# Designing an antibody against ZapA: a walk through the substitutions

Target, cell division protein ZapA from Gammaproteobacteria: MSQPLTVSLRILDKEYQVACPPEERYNLEEAARHLDATMRDIRNRGKVIGLERIAVMAALNISHEMLISKRQQQQLSGEQQQQINELNQRLDQALARQQE

Starting antibody Fv (H: is the heavy chain, L: the light chain, each numbered sequentially from 1): VH: EVKLHQSGAELVNPGASVKISCKAPGYFLAFFAIEWVKQRPGHGLEWIGEILLDDGDTNYNEKFKDKATFTADTSSNTAYMQLSSLTSDDSAVYYCAKLHKGYWGQGTTVTVSS VL: DIELTQSPSSMYASLGERVTITCKASQDVEGFLNWFQQKPGKSPKTLIYHADLLADGVPSRFSGSGSGQDYSLIISSLEFEDMGIYYCLQSFNGLSTFGGGTKLELK

This is the structural model for those sequences.
């Protein structure tokens, strides 16, 4: 198990120190850039004032996107499983014909 | 997958108006804008403006301020763009998009004839 | 209005070549800059948002960089499927502007 790093993240012009395993540093920094981008979009529109409100709205937007992505992934997995089942049926039929 | 679905192609007379719909299925949270983009044949992309679905607030490119009008129906998650006083220069493909997140409608072709 | 100047307006490149397209804004757009790819008869496709964030499903050979007024789209190793027209867009202060486009053709 790797010793944790302290990673410095800049989100909405503020610095945060976050501990993470070294192997996760890239993923953490990518997540921070995505959060920062979402929070900057909300601030840029000028309708939400205050860091807490901007952060809550960013979290809602990111959560919404995650739930949509999860639903789409579940649909794809179901379609792939059906294709696998159909291939297995064809293989079973081919193997049965060889035994005849 | 999040998809924007636009109304079909329009063939209209000069001077008429047309209203294009853009359906955004699912739940859109606050501070998402639906943006409208024009592309004439053989030309680049032009930003027309945007409407925020939560409160109906709008921003227009000055070039299109007297041409385009945006509305939205939050109960159906649908945005609309009305183009008025159509001329041949308005013949184009019109896209709705969520440009900050990269979702694009399929485009609506408007052809202004004589 | 914030003007975006894309360079070059068109270019030829070979497969495997590193391609750089630039977009210069008339003022600081604070990283509110997106890149799109459009193939004939198709809707545009988002490649990069917020200057350097890769959109879902876009190959890792695409990257973005820049800040302030100067932004770049980079294709590290050109592929056949990368032919098309590339646009930048700024969205600072709620009034967006597209660049003029860059047509990328196979040499």
């Amino acid at each position: 198990m790797s010793q944790p790093l302290t990673v410095s993240l800049r989100i909405l012009d503020k610095e945060y120190q976050v501990a993470c395993p070294p192997e996760e540093r890239y993923n953490l920094e990518e997540a921070a850039r995505h959060l920062d981008a979402t929070m900057r979009d909300i601030r840029n529109r000028g309708k939400v004032i205050g860091l807490e409100r901007i952060a809550v709205m960013a979290a809602l937007n990111i959560s919404h996107e995650m739930l949509i992505s999860k639903r789409q992934q579940q649909q794809l997995s179901g379609e792939q499983q059906q294709q696998i089942n159909e291939l297995n049926q064809r293989l079973d039929q081919a193997l049965a014909r060889q035994q005849e | 997958e999040v998809k924007l679905h636009q109304s079909g192609a329009e063939l209209v007379n000069p001077g008429a108006s047309v209203k294009i719909s853009c359906k955004a299925p699912g739940y859109f949270l606050a501070f998402f804008a639906i943006e409208w983009v024009k592309q004439r044949p053989g030309h680049g992309l032009e930003w027309i403006g945007e409407i925020l679905l939560d409160d109906g607030d709008t921003n227009y490119n000055e070039k299109f301020k007297d041409k385009a009008t945006f509305t939205a129906d939050t109960s159906s998650n649908t945005a609309y763009m009305q183009l008025s006083s159509l001329t041949s220069d308005d013949s184009a493909v019109y896209y709705c998009a969520k440009l900050h997140k990269g979702y694009w409608g399929q485009g609506t072709t408007v052809t202004v004839s004589s | 209005d914030i003007e975006l100047t894309q360079s070059p307006s068109s270019m030829y490149a070979s497969l495997g070549e590193r391609v750089t397209i630039t977009c210069k804004a008339s003022q600081d757009v604070e990283g509110f800059l997106n890149w799109f790819q459009q193939k004939p008869g198709k809707s545009p496709k988002t490649l990069i948002y917020h200057a350097d964030l890769l959109a879902d499903g876009v190959p890792s050979r695409f990257s973005g960089s820049g800040s302030g007024q100067d932004y770049s789209l980079i294709i590290s190793s050109l592929e056949f499927e990368d032919m098309g027209i590339y646009y930048c867009l700024q969205s600072f202060n709620g009034l967006s502007t597209f660049g003029g486009g860059t047509k990328l053709e196979l040499k």

Every structure and every binding outcome described here is a computer prediction, not a laboratory measurement.

## H:Phe28Tyr, H:Leu29Ser, H:Phe31Thr and H:Phe32Lys

The first variant rewrites much of CDR-H1, with H:Phe28Tyr, H:Leu29Ser, H:Phe31Thr and H:Phe32Lys. It is predicted to bind worse than the starting design, which stays as the template. In the template, H:Leu29 packs against ZapA Asn61 and His64, while H:Phe31 packs against ZapA Ile42, Lys47, Val48 and Met57. H:Phe28 and H:Phe32 make only slight contact, with ZapA His64 and Glu65 respectively. The variant has no reliable modelled interface, so its new contacts cannot be read. A likely factor is that Ser and Thr are smaller and more polar than Leu and Phe, leaving less nonpolar surface to pack. The four changes cannot be separated.

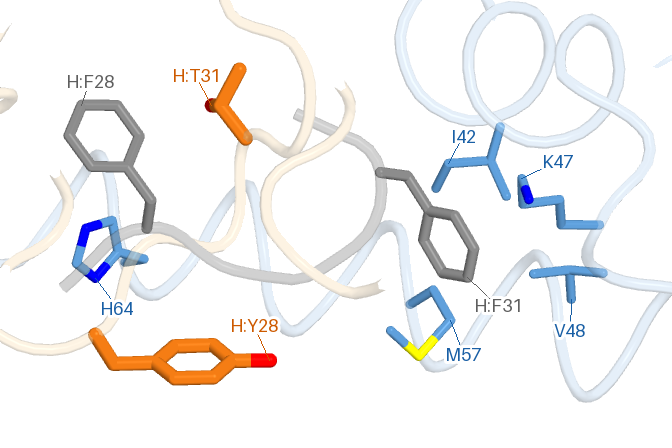
H:Phe31Thr and H:Phe28Tyr laid onto the earlier design's pose, with the old side chains gray, the new ones orange, and target residues Ile42, Lys47, Val48, Met57 and His64 blue. Here and below, any dashes link polar atoms that lie close in one sampled model; the text counts only contacts that most of the models share.

## H:Phe32Tyr and H:His100Gln

This variant pairs H:Phe32Tyr in CDR-H1 with H:His100Gln in CDR-H3. Its predicted affinity increases, and it becomes the new template. H:Phe32 had only grazed ZapA Glu65; H:Tyr32 packs against ZapA Asn61. At position 100, His had made slight contact with ZapA Asp41 and Arg45, and Gln now packs against Asp41. Elsewhere, H:Leu52 gains packing on ZapA Arg45, while L:Tyr49 loses its hydrogen bond to ZapA His34. Tyr keeps the aromatic ring of Phe and adds a polar hydroxyl, which plausibly suits the mixed surface around Asn61 and Glu65. How much each substitution contributes is unknown.

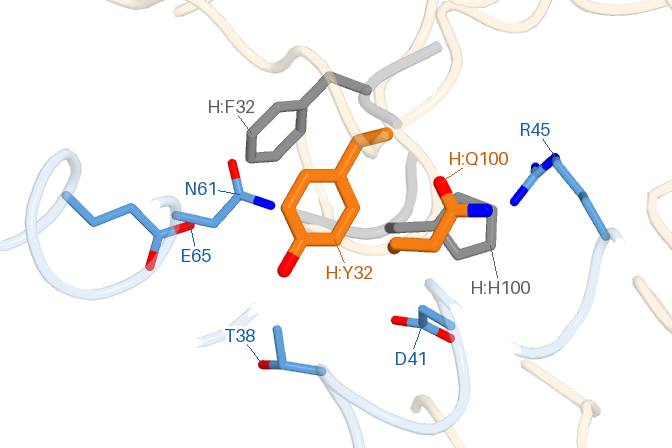
H:Phe32Tyr and H:His100Gln beside target residues Thr38, Asp41, Arg45, Asn61 and Glu65.

## L:Tyr49Leu, L:Phe92Leu and L:Asn93Ala

Three light-chain substitutions come together: L:Tyr49Leu in the framework next to CDR-L2, and L:Phe92Leu and L:Asn93Ala in CDR-L3. The variant is predicted to bind better and replaces the template. The contacts do not explain why. L:Tyr49 had touched ZapA His34 and Ala37 lightly, and L:Leu49 has no lasting contact with the target. Residue 92 stays at the edge of ZapA Asn44 as either Phe or Leu. Residue 93 hydrogen-bonds to Asn44 through its own backbone, so the bond survives the loss of the Asn side chain. What this does show is that the Asn93 side chain is not needed for that bond.

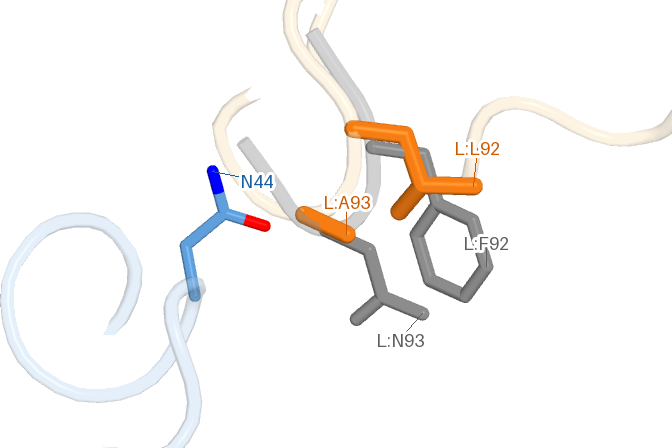
L:Asn93Ala and L:Phe92Leu beside target residue Asn44.

## H:Gln100Phe, L:Leu49Tyr, L:Asp52Glu and L:Leu53Phe

Here H:Gln100Phe changes the middle of CDR-H3, L:Leu49Tyr restores the original framework residue, and L:Asp52Glu and L:Leu53Phe alter CDR-L2. Predicted affinity increases again, and this variant is carried forward as the template. H:Gln100 had packed on ZapA Asp41 and hydrogen-bonded to Arg45; H:Phe100 instead packs across ZapA His34, Ala37, Thr38 and Asp41. L:Tyr49 packs on His34 and hydrogen-bonds to it. L:Glu52 keeps the salt bridge that Asp had made with ZapA Arg33. L:Leu53 had packed on His34 alone, whereas L:Phe53 reaches Arg33, His34 and Ala37.

There are losses too: H:Tyr32 gives up hydrogen bonds to ZapA Asn61 and Glu65, and L:His50 gives up one to Asp41. The likely gain is broader aromatic packing around His34 and Ala37, though no single substitution can claim it.

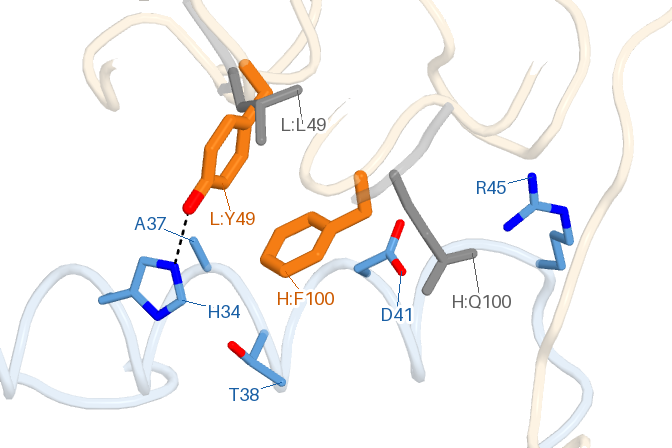
H:Gln100Phe and L:Leu49Tyr beside target residues His34, Ala37, Thr38, Asp41 and Arg45.

## H:Asp55Thr, H:Phe100His and L:Ala93Asn

This variant combines H:Asp55Thr in CDR-H2 with H:Phe100His and L:Ala93Asn, the last two returning to the starting residues. It is predicted to bind much worse, so the template stands. H:Asp55 had formed a salt bridge with ZapA Lys47, and H:Thr55 makes no lasting contact. H:His100 keeps only a light touch on ZapA Asp41 in place of the broad packing of Phe. The backbone hydrogen bond from L:Ala93 to ZapA Asn44 disappears, as does the one from L:Ser91. H:Lys101 also loses its salt bridge with ZapA Glu65. His is more polar than Phe, which probably makes it a poorer packing partner here, but the three changes arrive together.

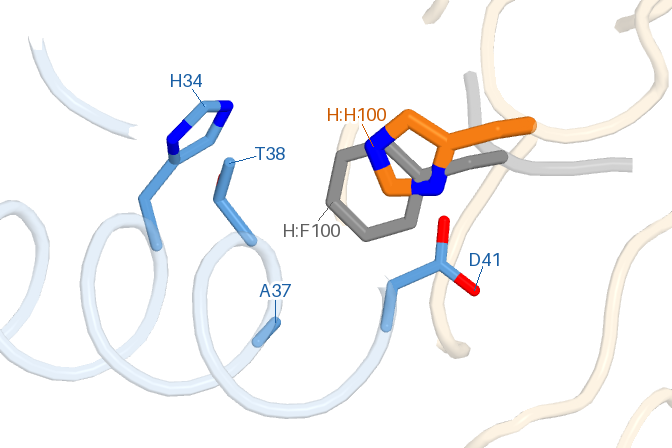
H:Phe100His beside target residues His34, Ala37, Thr38 and Asp41.

## H:Ala30Leu, H:Glu50Thr, H:Phe100Thr and L:Gly94Tyr

The substitutions are H:Ala30Leu in CDR-H1, H:Glu50Thr in CDR-H2, H:Phe100Thr in CDR-H3 and L:Gly94Tyr in CDR-L3. Predicted affinity decreases sharply, and the template is unchanged. H:Leu30 does gain packing on ZapA Glu65, and L:Tyr94 still only skims the target. H:Glu50, however, had both packed on ZapA Arg45 and formed a salt bridge with it; H:Thr50 keeps just a hydrogen bond. H:Thr100 contacts ZapA Asp41 but no longer reaches His34, Ala37 or Thr38. The whole binder also shifts on the target, so contacts change in several places at once. One plausible cost is charge: Thr is neutral and cannot form a salt bridge with Arg45.

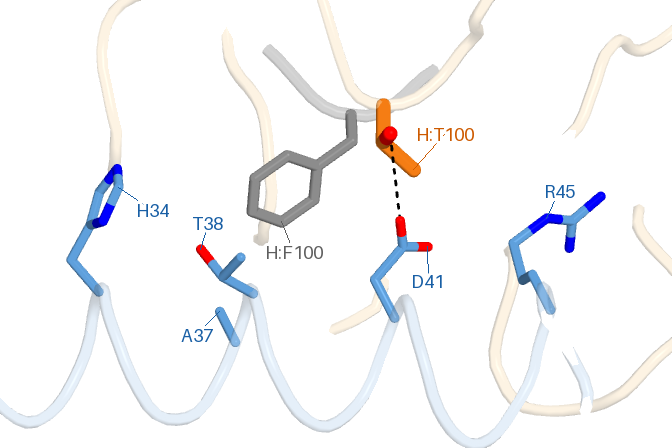
H:Phe100Thr beside target residues His34, Ala37, Thr38, Asp41 and Arg45.

## H:Phe100Tyr and L:Glu52Arg

H:Phe100Tyr adds a hydroxyl to the CDR-H3 ring, and L:Glu52Arg reverses a charge in CDR-L2. Together they are predicted to bind worse than the template, which is kept. H:Tyr100 packs on ZapA Thr38 and hydrogen-bonds to it, but gives up the packing on His34, Ala37 and Asp41. L:Glu52 had formed a salt bridge with ZapA Arg33. L:Arg52 finds a new partner in ZapA Glu30, yet now sits close to Arg33 with the same charge. That repulsion probably hurts, although the pair does not reveal how well Tyr100 would do alone.

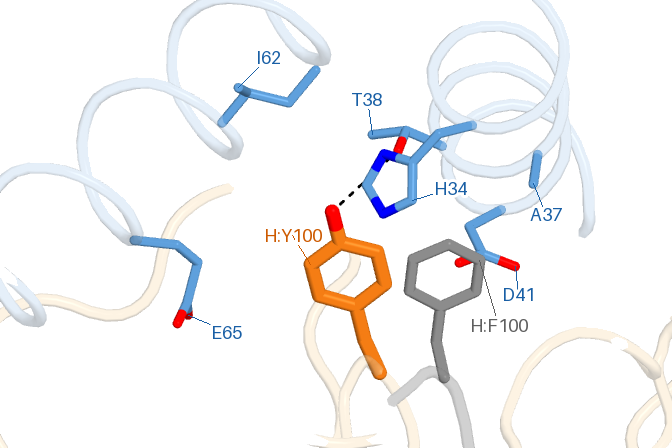
H:Phe100Tyr beside target residues His34, Ala37, Thr38, Asp41, Ile62 and Glu65.

## H:Asp55Asn, L:Phe53Leu, L:Ser91His and L:Leu92Asp

H:Asp55Asn falls in CDR-H2, L:Phe53Leu in CDR-L2, and L:Ser91His and L:Leu92Asp in CDR-L3. The variant is predicted to bind much worse, and the template remains. The model does not settle on a trustworthy interface, so only the old contacts can be discussed. H:Asp55 forms a salt bridge with ZapA Lys47; L:Phe53 packs on Arg33, His34 and Ala37; L:Ser91 hydrogen-bonds to Asn44 through its backbone; and L:Leu92 lies at the edge of Asn44. Leu lacks the aromatic ring of Phe, so weaker packing at position 53 may contribute. With four changes at once, that remains a guess.

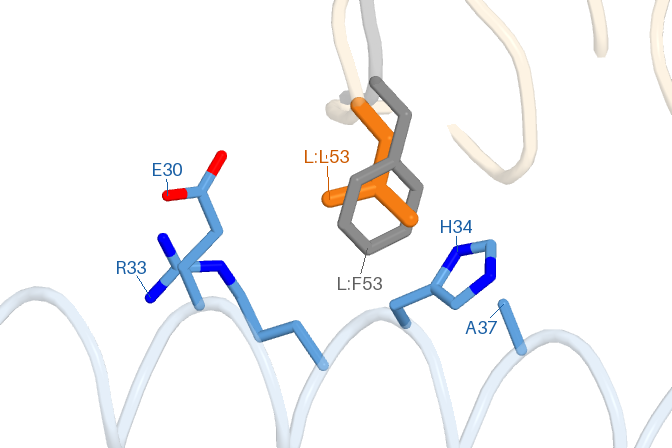
L:Phe53Leu beside target residues Glu30, Arg33, His34 and Ala37.

## H:Phe28Gln and L:Tyr49Asn

This variant places a polar residue at each of two aromatic positions, H:Phe28Gln in CDR-H1 and L:Tyr49Asn in the light-chain framework. Predicted affinity drops by a large margin, leaving the template in place. H:Phe28 had packed on ZapA Leu60, and H:Gln28 makes no lasting contact. L:Tyr49 had packed on and hydrogen-bonded to ZapA His34; L:Asn49 does neither. H:Phe100 is affected as well, losing its packing on His34, Ala37 and Thr38. Asn is smaller than Tyr and has no ring, so it probably cannot replace the packing at His34. The share owed to position 28 is unclear.

## H:Phe28Trp, H:Phe31Gln and H:Asp55Pro

H:Phe28Trp and H:Phe31Gln alter CDR-H1, while H:Asp55Pro removes a charge from CDR-H2. Predicted affinity is essentially unchanged, and the template is retained. H:Trp28 trades packing on ZapA Leu60 for light contact with His64 and Glu65. H:Gln31 still packs on ZapA Val48 and Met57, as Phe did. H:Pro55 cannot form a salt bridge, so the one with ZapA Lys47 is gone. This suggests that the salt bridge from residue 55 is not essential, unless a gain from another substitution hides its loss.

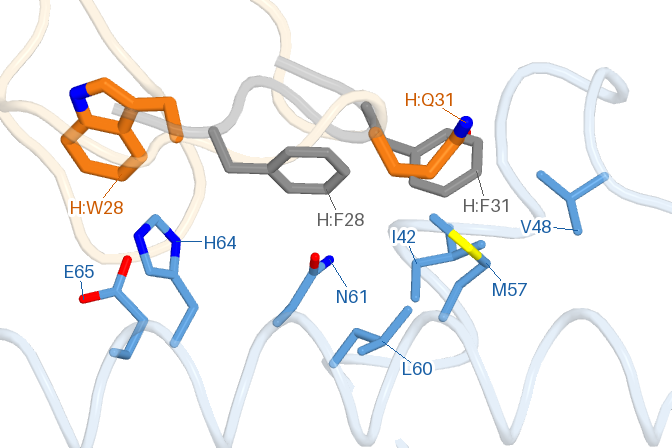
H:Phe31Gln and H:Phe28Trp beside target residues Ile42, Val48, Met57, Leu60, Asn61, His64 and Glu65.

## H:Ala33Thr, H:Glu35Trp and L:Phe32Glu

Two substitutions, H:Ala33Thr and H:Glu35Trp, sit in CDR-H1, and L:Phe32Glu sits in CDR-L1. The variant is predicted to bind far worse than the template, which does not change. H:Ala33 lies at the edge of ZapA Arg45, and H:Glu35 forms a salt bridge with that same Arg. L:Phe32 packs on ZapA Arg40, Asp41 and Asn44. No dependable arrangement of the new interface emerges. A neutral Trp cannot replace the charge pairing of Glu35 with Arg45, which is one probable cost among three inseparable changes.

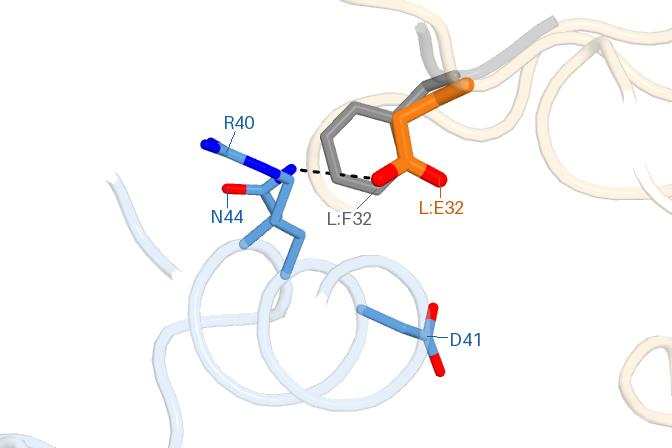
L:Phe32Glu beside target residues Arg40, Asp41 and Asn44.

## H:Phe28Tyr, H:Phe31His, H:Asp57Ile and L:Phe32Glu

This set joins H:Phe28Tyr and H:Phe31His in CDR-H1 with H:Asp57Ile in CDR-H2 and L:Phe32Glu in CDR-L1. Predicted affinity falls steeply, and the template holds. Its H:Phe28 packs on ZapA Leu60, H:Phe31 on Val48 and Met57, and L:Phe32 on Arg40, Asp41 and Asn44, while H:Asp57 forms a salt bridge with Lys47. The variant's own interface is too uncertain to interpret. Ile carries no charge, so losing the attraction between Asp57 and Lys47 may be part of the problem.

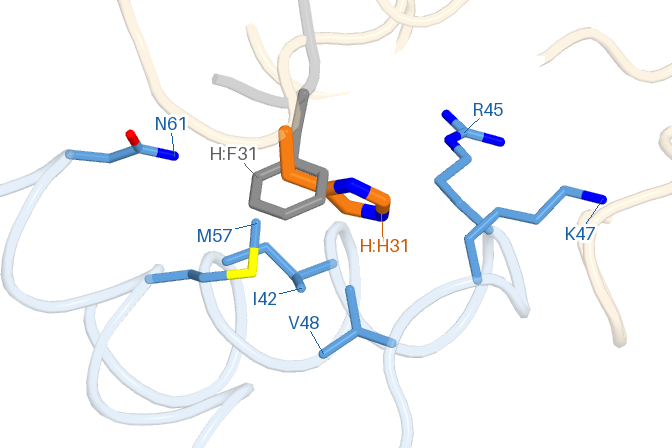
H:Phe31His beside target residues Ile42, Arg45, Lys47, Val48, Met57 and Asn61.

## H:Phe28Leu, H:Leu52Asp, L:Phe32Gln and L:Phe53Thr

The four substitutions are H:Phe28Leu in CDR-H1, H:Leu52Asp in CDR-H2, L:Phe32Gln in CDR-L1 and L:Phe53Thr in CDR-L2. The result is predicted to bind much worse, so the template is kept. H:Leu52 packs on ZapA Arg45 and Lys47, L:Phe32 on Arg40, Asp41 and Asn44, and L:Phe53 on Arg33, His34 and Ala37. Again, the new interface is not modelled with confidence. Gln and Thr both lack an aromatic ring, and losing two rings from the light-chain side probably weakens packing there.

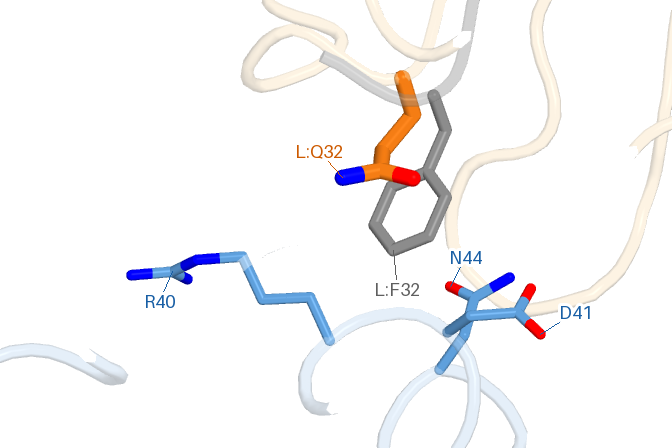
L:Phe32Gln laid onto the earlier design's pose, beside target residues Arg40, Asp41 and Asn44.

## H:Ala33Gly and H:Asp55Tyr

H:Ala33Gly trims a small CDR-H1 side chain, and H:Asp55Tyr puts a large ring in CDR-H2. Predicted affinity decreases greatly, and the template stays. H:Gly33 loses the light contact with ZapA Arg45. H:Tyr55 packs on ZapA Lys47 in place of the salt bridge. H:Val2 gains packing on Ile68 and H:Tyr32 a hydrogen bond to Glu65. Against this, H:Phe100 loses His34, L:Phe53 loses Ala37, and H:Lys101 loses its salt bridge with Glu65. H:Lys98 also comes close to ZapA Arg45, where two positive charges probably repel each other.

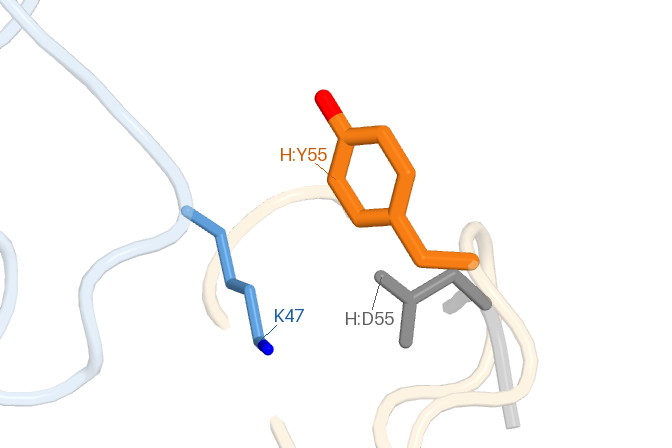
H:Asp55Tyr beside target residue Lys47.

## L:Phe32Ala and L:Leu92Ser

L:Phe32Ala cuts a CDR-L1 ring down to a methyl group, and L:Leu92Ser makes a CDR-L3 side chain smaller and polar. The variant is predicted to bind worse, and the template is not replaced. L:Ala32 only brushes ZapA Asn44, where Phe had packed on Arg40, Asp41 and Asn44. L:Ser92 remains at the edge of Asn44, much as Leu did. H:Phe31 and H:Tyr32 gain contacts with ZapA Leu60, Asn61 and Glu65, but H:Phe100 loses His34, L:Phe53 loses Ala37, and the L:Ala93 backbone bond to Asn44 is lost. The missing bulk at position 32 is the likelier cause.

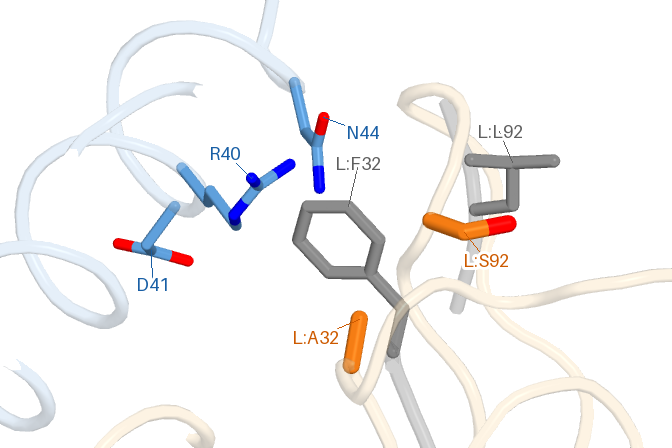
L:Phe32Ala and L:Leu92Ser beside target residues Arg40, Asp41 and Asn44.

## L:Glu52Asp and L:Ser91Thr

L:Glu52Asp shortens an acidic side chain in CDR-L2, and L:Ser91Thr adds a methyl group in CDR-L3. Predicted affinity decreases, so the template is unchanged. Both direct contacts persist: L:Asp52 still forms a salt bridge with ZapA Arg33, and L:Thr91 still hydrogen-bonds to Asn44 through its backbone. The differences lie elsewhere, as H:Phe100 loses packing on His34 and L:Phe32 loses packing on Asp41. The contacts do not show which substitution causes these losses.

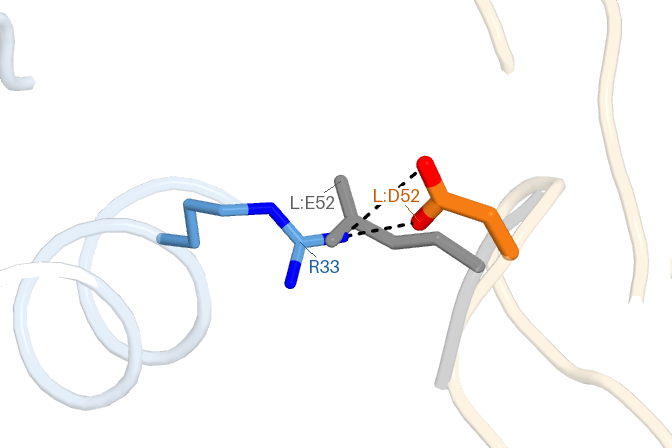
L:Glu52Asp beside target residue Arg33.

## H:Phe28Asn, L:Tyr49Arg, L:Glu52Val and L:Leu92Phe

This variant brings together H:Phe28Asn in CDR-H1, L:Tyr49Arg in the framework, L:Glu52Val in CDR-L2 and L:Leu92Phe in CDR-L3. It is predicted to bind far worse, and the template stands. H:Asn28, L:Arg49 and L:Val52 all lack lasting contact with the target, so the packing on ZapA Leu60, both interactions with His34 and the salt bridge with Arg33 vanish. L:Phe92 still only grazes Asn44. H:Phe100 also loses His34 and Ala37. Val has no charge to pair with Arg33, which probably accounts for part of the drop.

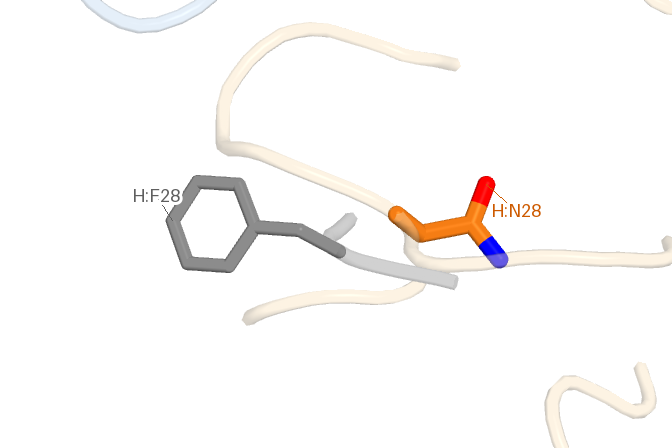
H:Phe28Asn, with the old binder laid onto the new pose; no target residue is close enough to be drawn.

## The final design

The best design overall is the variant that introduced H:Gln100Phe, L:Leu49Tyr, L:Asp52Glu and L:Leu53Phe. It differs from the starting antibody by H:Phe32Tyr, H:His100Phe, L:Asp52Glu, L:Leu53Phe, L:Phe92Leu and L:Asn93Ala, and its predicted affinity is much higher.

Final antibody Fv: VH: EVKLHQSGAELVNPGASVKISCKAPGYFLAFYAIEWVKQRPGHGLEWIGEILLDDGDTNYNEKFKDKATFTADTSSNTAYMQLSSLTSDDSAVYYCAKLFKGYWGQGTTVTVSS VL: DIELTQSPSSMYASLGERVTITCKASQDVEGFLNWFQQKPGKSPKTLIYHAEFLADGVPSRFSGSGSGQDYSLIISSLEFEDMGIYYCLQSLAGLSTFGGGTKLELK

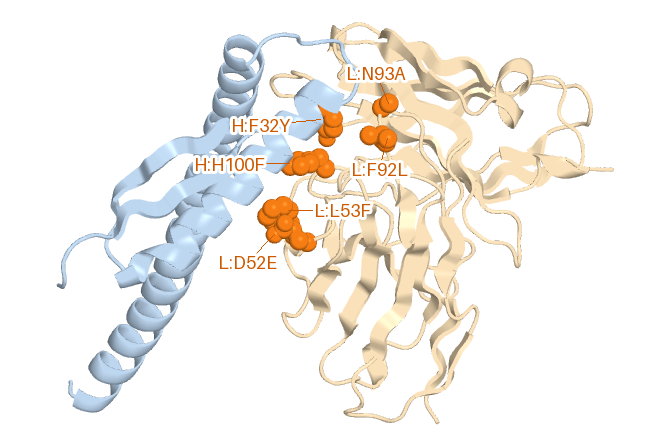
The whole final complex, with the target pale blue, the binder pale orange, and the side chains that differ from the start shown as orange spheres.

## What ZapA wants from a binder

The predictions favor aromatic packing around ZapA His34, Ala37 and Asp41. H:100 looks best as Phe: His, Gln, Thr and Tyr all appear in lower-ranked designs, though always with other changes. L:53 likewise favors Phe over Leu or Thr, and L:32 favors Phe over Ala, Gln or Glu. L:49 is less clear. Tyr contacts His34 and Asn and Arg fare badly, but Leu once came with an improvement.

Around this patch, the positive residues of ZapA call for acidic partners. L:52 should be acidic to meet Arg33, with Glu tentatively ahead of Asp, and Arg or Val best avoided. H:Glu35 and H:Glu50 pair with Arg45, and H:Asp57 with Lys47; each was replaced only once, in a poor combination. H:Asp55 also pairs with Lys47, but Pro was tolerated there alongside two other changes, so this charge seems less critical.

In CDR-H1, H:28 and H:31 offer some freedom. Trp28 and Gln31 together held predicted affinity level, while small or polar replacements at 28 and Thr or His at 31 appeared only in weaker combinations. At the edge of the site, L:91 and L:93 reach Asn44 through their backbones, so their side chains matter less directly than the loop's position.

Overall, the predictions favor keeping the aromatic cluster and the acidic residues together, and avoiding positive charge near Arg33 and Arg45. Most substitutions were tested in groups, so these preferences are best treated as hypotheses to test one position at a time.